Target, a bacterial DUF892 family protein: MELQDHLHATLKGMMEAINTGATESLVAQIKKIDEIGEALGTEAPPMLRHYLEKRSYAKALDFLEGRDETAAPNC

Starting nanobody: QLQLVESGGGLVQAGGSMRLSCAASGSSSLSLDGWHRQAPGKQRELVAAILSGSTDYDDSVKGRFTISRDNTKNTVYLQMNSLKVEDTAVYYCARLVFKGLDIYEYWGQGTQVTVSS

Every structure and binding outcome here is computed, and nothing has been measured.

## Mutant 1: F98Q

True or false: the CDR3 mutant F98Q and the starting nanobody bind about equally?

Prediction: False; the mutant binds worse. The binder's Phe98 rests on target Ile18, Leu26 and Ile30, whereas glutamine leaves the complex without a reliable pose. A polar amide probably suits this hydrophobic patch poorly.

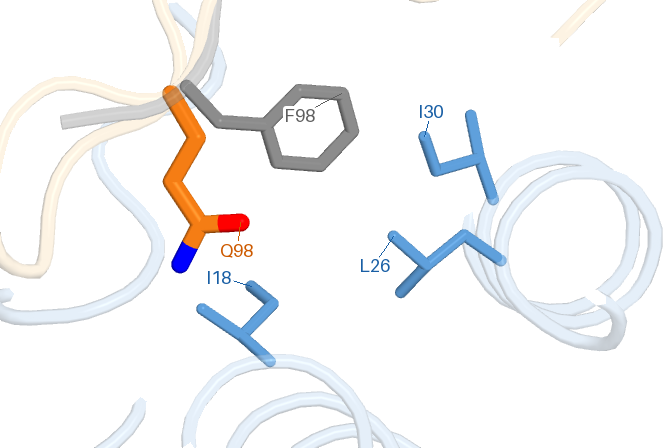
F98Q beside target Ile18, Leu26 and Ile30, with the old side chain gray, the new one orange and the target's residues blue. In every panel, a dashed line is a polar contact in that particular model; the text follows the consensus of the predictions, so the two can differ.

## Mutant 2: F98N

How would F98N change the interaction?

Prediction: It would weaken it. With asparagine replacing the ring that covers target Ile18, Leu26 and Ile30, the binder's placement is again uncertain. Both amides fail, which suggests a need for nonpolar bulk. The starting nanobody remains the incumbent, the best design so far.

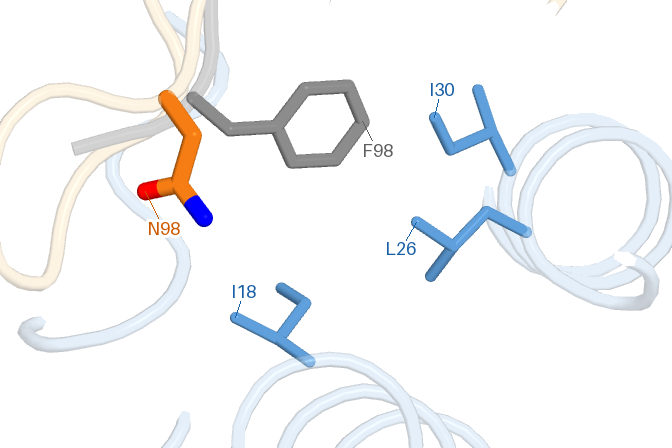
F98N beside target Ile18, Leu26 and Ile30.

## Mutant 3: G53R

Is binding diminished in the CDR2 mutant G53R?

Prediction: No; it is enhanced. Neither glycine nor arginine contacts the target consistently, but the binder's neighboring Leu51 and Ser54 gain hydrogen bonds to target Thr23. Replacing a flexible glycine may help indirectly by settling the loop. G53R is carried forward.

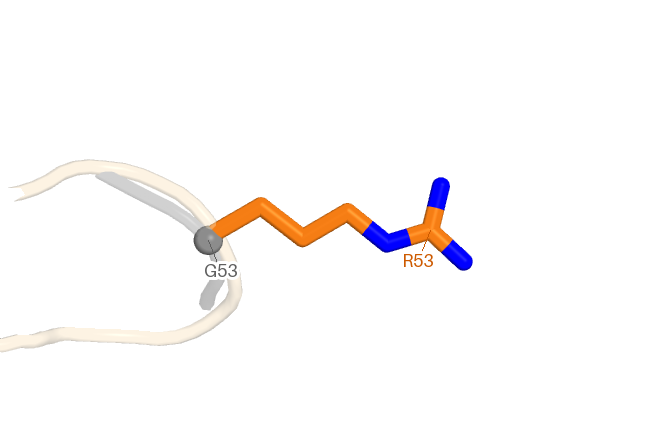
G53R, with no target residue near enough to draw.

## Mutant 4: L51F

Does L51F, in CDR2, reduce binding?

Prediction: No, it increases it greatly. Leucine lies against target Gly21 and Thr23. Phenylalanine keeps those contacts and the backbone hydrogen bond to Thr23, and also reaches target Ile18 and Leu26. The larger ring appears to cover hydrophobic surface more fully. L51F joins the incumbent.

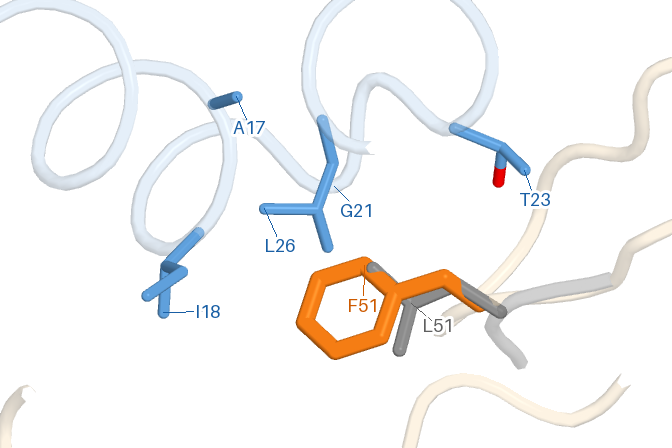
L51F among target Ile18, Gly21, Thr23 and Leu26.

## Mutant 5: L101G

Would L101G, in CDR3, help or hurt the interaction?

Prediction: Hurt, badly. Leucine nestles against target Met14, Met15, Tyr57 and Ala58. Glycine gives up that packing and forms backbone hydrogen bonds to the last two, while the binder's Asp102 shifts its bonding from them to target Ser56. The new bonds apparently cannot replace a buried hydrophobic side chain.

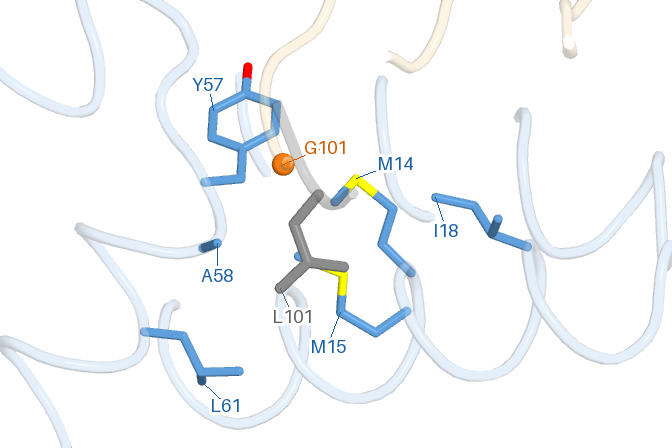
L101G among target Met14, Met15, Tyr57 and Ala58.

## Mutant 6: S54D/D102L/I103V

What is the verdict on S54D/D102L/I103V: tighter, looser or the same?

Prediction: Far looser. In the incumbent, CDR2's Ser54 hydrogen-bonds to target Gly21 and Thr23. In CDR3, Asp102 bonds to the backbone of target Tyr57 and Ala58, and Ile103 presses on target Ile30, Arg55 and Tyr57. The mutant has no dependable pose. Lost hydrogen bonds and reduced packing could both contribute, but no single edit can be blamed.

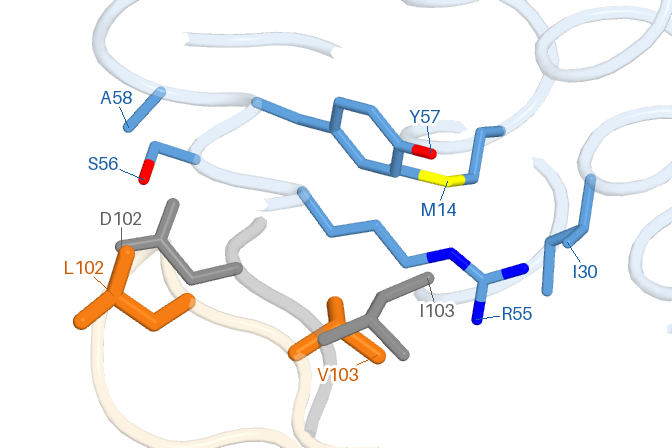
The D102L/I103V edits near target Ile30, Arg55, Tyr57 and Ala58.

## Mutant 7: A49Q

True or false: the CDR2 mutant A49Q and the incumbent bind about equally?

Prediction: False; the mutant binds far worse. Alanine only grazes target Thr23 and Val27. Glutamine packs against Val27, but the binder's Leu32, Leu46 and Asp56 lose their packing with target Leu26, Val27 and Thr23, respectively. The longer side chain may wedge the surfaces apart.

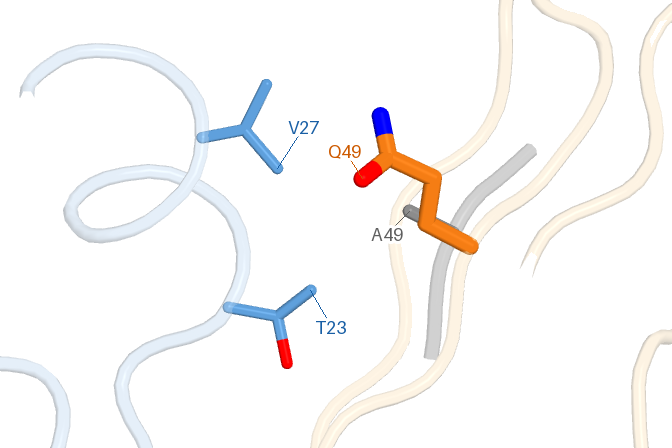
A49Q beside target Thr23 and Val27.

## Mutant 8: D56N

How would D56N, in CDR2, change the interaction?

Prediction: It likely wouldn't change it. Both side chains sit against target Thr23 and Glu24. Asparagine removes a negative charge near that glutamate, but the repulsion seems to cost little. The edit is not kept.

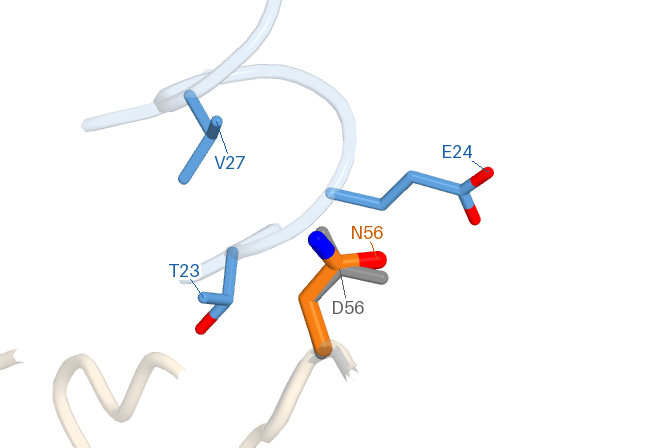
D56N beside target Thr23, Glu24 and Val27.

## Mutant 9: F51D/L96M/E105Q

Is binding diminished in F51D/L96M/E105Q?

Prediction: Yes, severely. The incumbent's Phe51 covers the patch around target Ile18 and Leu26, while in CDR3 Leu96 meets target Ile30 and Glu105 forms a salt bridge with target Arg55. The mutant cannot be placed with confidence. A charge on a hydrophobic patch and a lost salt bridge are plausible causes, though their effects cannot be separated.

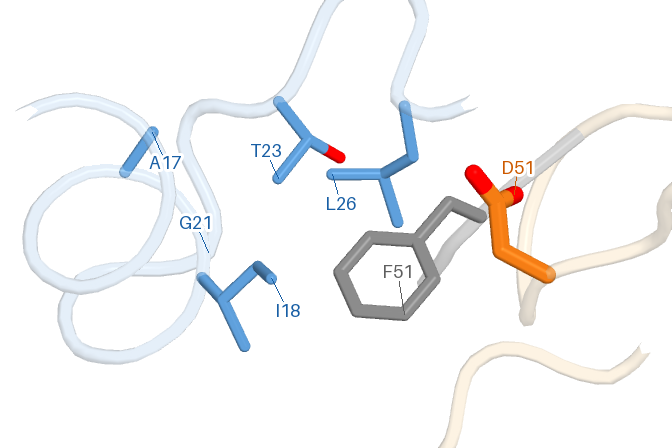
The F51D edit among target Ile18, Gly21, Thr23 and Leu26.

## Mutant 10: G100V

Does G100V, in CDR3, reduce binding?

Prediction: Yes, it reduces it. Glycine has no lasting target contact, and valine merely brushes target Ile18, so contacts do not explain the loss. A side chain that branches next to the backbone may strain the loop.

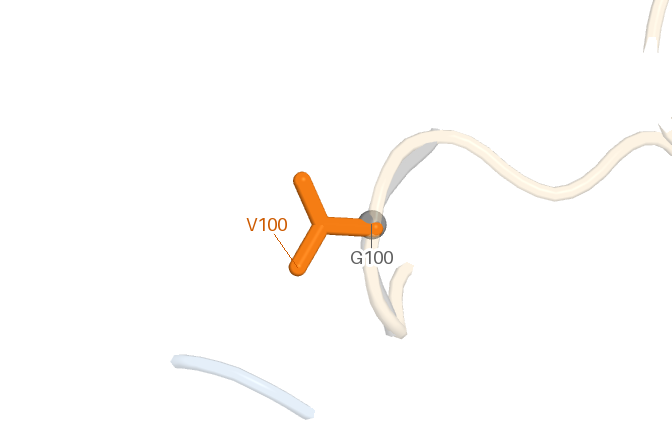
G100V, with no target residue near enough to draw.

## Mutant 11: S52G

Would S52G, in CDR2, help or hurt?

Prediction: Hurt. Serine's light touch on target Gly21 disappears, and the binder's Leu96 loses its packing with target Ile30. Glycine may loosen the loop and subtly shift how the nanobody sits.

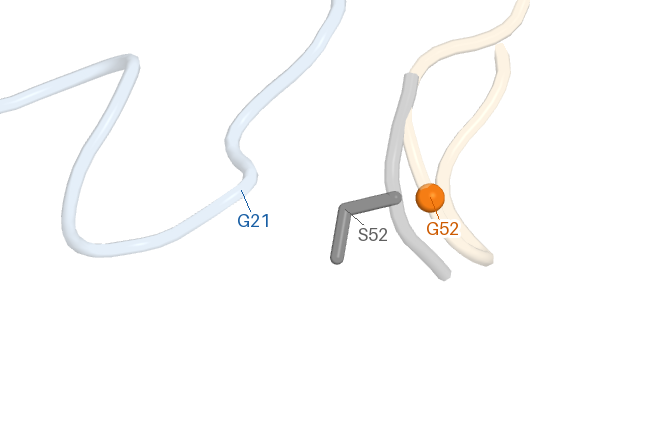
S52G beside target Gly21.

## Mutant 12: S52K/D56T/Y104S

Is binding with S52K/D56T/Y104S tighter, looser or the same?

Prediction: Tighter. Where serine skims target Gly21, the binder's Lys52 hydrogen-bonds to the backbone of target Ile18. Its Thr56 keeps the packing against target Thr23 and Glu24 without aspartate's charge, and CDR3 position 104 has no steady contact before or after. Lysine's long reach may help, but its contribution is not isolated. All three edits join the incumbent.

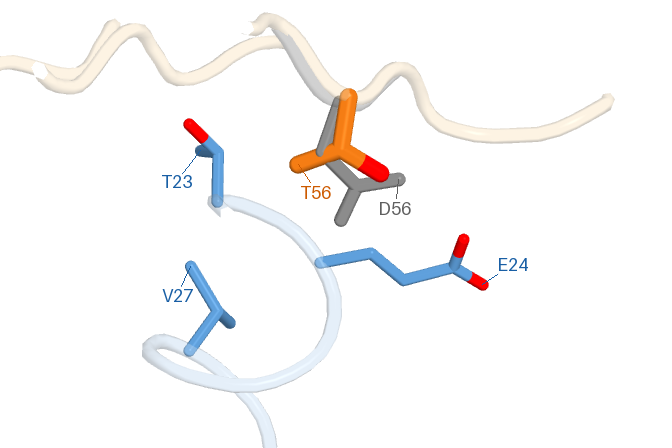
The D56T edit beside target Thr23, Glu24 and Val27.

## Mutant 13: D102I

True or false: the CDR3 mutant D102I and the incumbent bind about equally?

Prediction: False; the mutant binds far worse. Aspartate leans on target Ser56 and hydrogen-bonds to the backbone of target Tyr57 and Ala58. Isoleucine's side chain cannot make those bonds and only grazes target Arg55 and Ser56. The binder's Leu101 gains a backbone bond to target Tyr57 but stops packing against target Met14, while its Phe98 and Ile103 lose their grip on target Ile30. Aspartate probably anchors the loop for its hydrophobic neighbors.

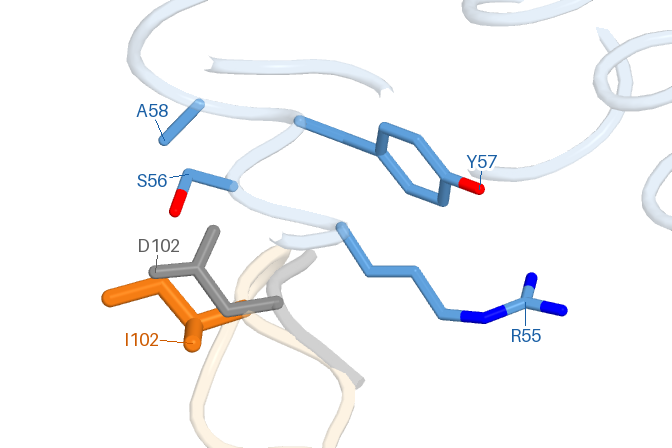
D102I beside target Arg55, Ser56, Tyr57 and Ala58.

## Mutant 14: G100E

How would G100E, in CDR3, change the interaction?

Prediction: Probably not much. Glycine and glutamate both just brush target Ile18. Glycine thus seems dispensable, and valine's earlier loss may reflect its shape, although the incumbent has since changed. The edit is not kept.

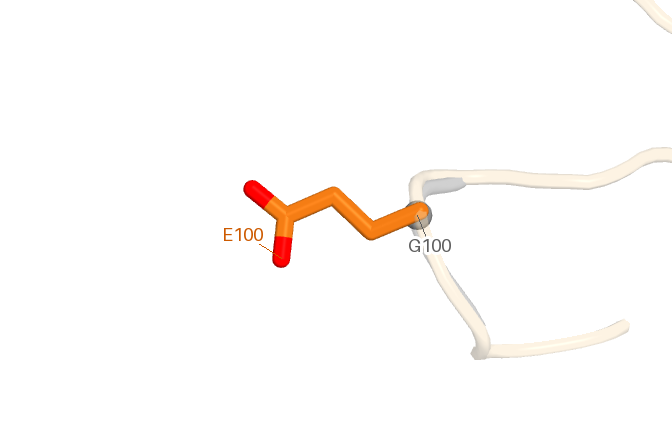
G100E, with no target residue near enough to draw.

## Mutant 15: F98I

Is binding diminished in the CDR3 mutant F98I?

Prediction: No, it is essentially undiminished. Phenylalanine packs against target Ile18, Leu26 and Ile30, while isoleucine only lightly touches the first two. Given the losses with glutamine and asparagine, hydrophobic character seems to matter more here than a ring. The incumbent retains Phe98.

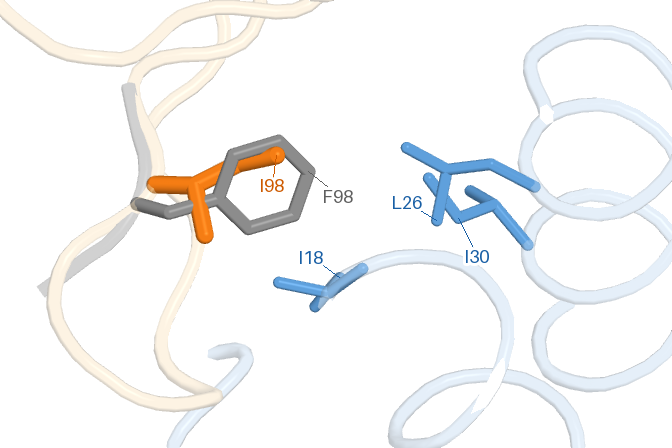
F98I beside target Ile18, Leu26 and Ile30.

## Mutant 16: I50M/F51L/L96Y

Does I50M/F51L/L96Y, spanning CDR2 and CDR3, reduce binding?

Prediction: Yes, it reduces it. Binder position 50 still skims target Thr23 and position 96 still meets target Ile30, but position 51 no longer packs against target Ile18. The binder also loses Lys52's bond to target Ile18 and Phe98's packing with target Ile30, though its Ser54 gains bonds to target Gly21 and Thr23. Removing the ring at 51 is a likely contributor, given L51F, but the other edits may share the blame.

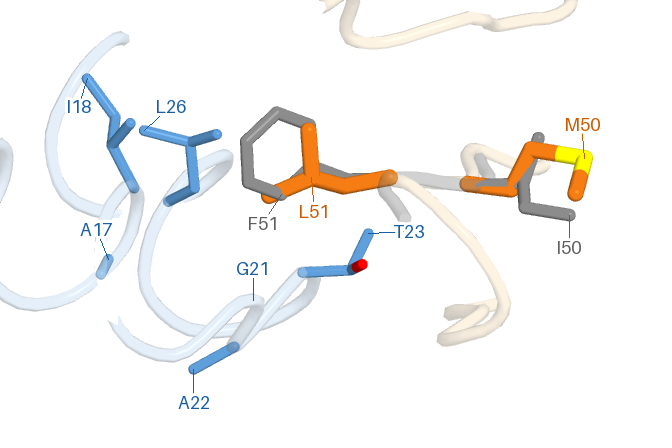
The I50M/F51L edits near target Ile18, Gly21, Thr23 and Leu26.

## Mutant 17: I50V

Would I50V, in CDR2, help or hurt?

Prediction: Neither, really. Both side chains make only glancing contact with target Thr23, so trimming a carbon probably removes little from the interface. The incumbent stands.

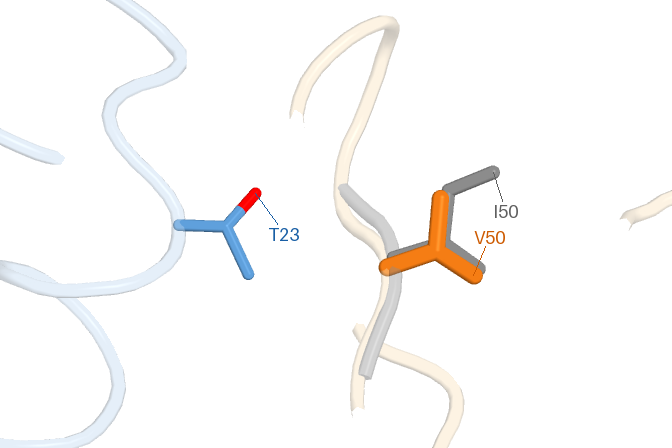
I50V beside target Thr23.

## Mutant 18: I50R

What is the verdict on I50R: tighter, looser or the same?

Prediction: About the same. Like isoleucine, arginine hardly touches target Thr23. The binder's Lys52 gains packing with target Gly21 and its Ser54 gains bonds to the backbone of target Gly21 and Thr23, while its Phe98 slips off target Ile30. These shifts may offset one another. The edit is not kept.

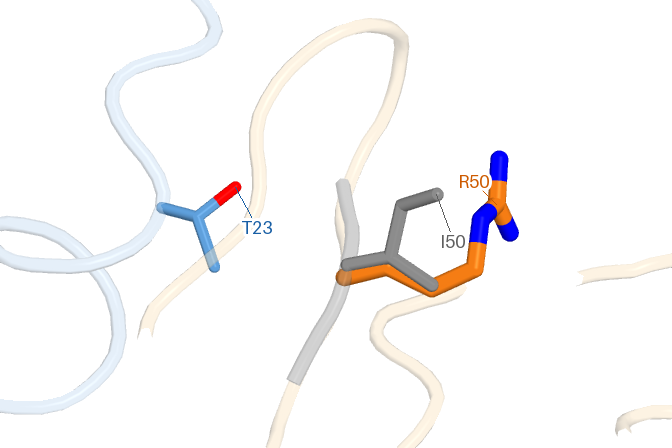
I50R beside target Thr23.

## What does this target want from a binder?

The best design carries L51F/S52K/G53R/D56T/Y104S. It has a confidently modelled interface and is predicted to bind far better than the starting nanobody.

Final sequence: QLQLVESGGGLVQAGGSMRLSCAASGSSSLSLDGWHRQAPGKQRELVAAIFKRSTTYDDSVKGRFTISRDNTKNTVYLQMNSLKVEDTAVYYCARLVFKGLDISEYWGQGTQVTVSS

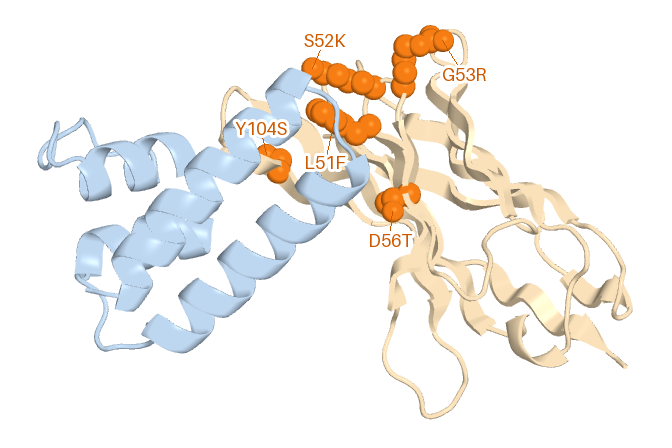
The final complex, with the target pale blue, the binder pale orange and side chains that differ from the start as orange spheres.

The predictions favor hydrophobic side chains on the target's helices. Binder position 51 does best with phenylalanine against target Ile18 and Leu26, position 98 accepts phenylalanine or isoleucine, and Leu101 covers target Met14, Met15, Tyr57 and Ala58. The binder's Leu96 and Ile103 meet target Ile30, and its Glu105 pairs with target Arg55, though none of these three is tested alone.

Hydrogen bonds appear to hold this packing in place. The predictions favor aspartate at binder position 102, facing the backbone of target Tyr57 and Ala58, and a CDR2 that carries Arg53 and bonds to target Thr23. Lys52, Thr56 and Ser104 in the binder are supported only as a group. Binder position 50 is tolerant, and 100 accepts glycine or glutamate.

The predictions argue against polar amides at binder position 98, glycine at 52 or 101, valine at 100, a hydrophobic residue at 102, and glutamine in place of the small alanine at 49.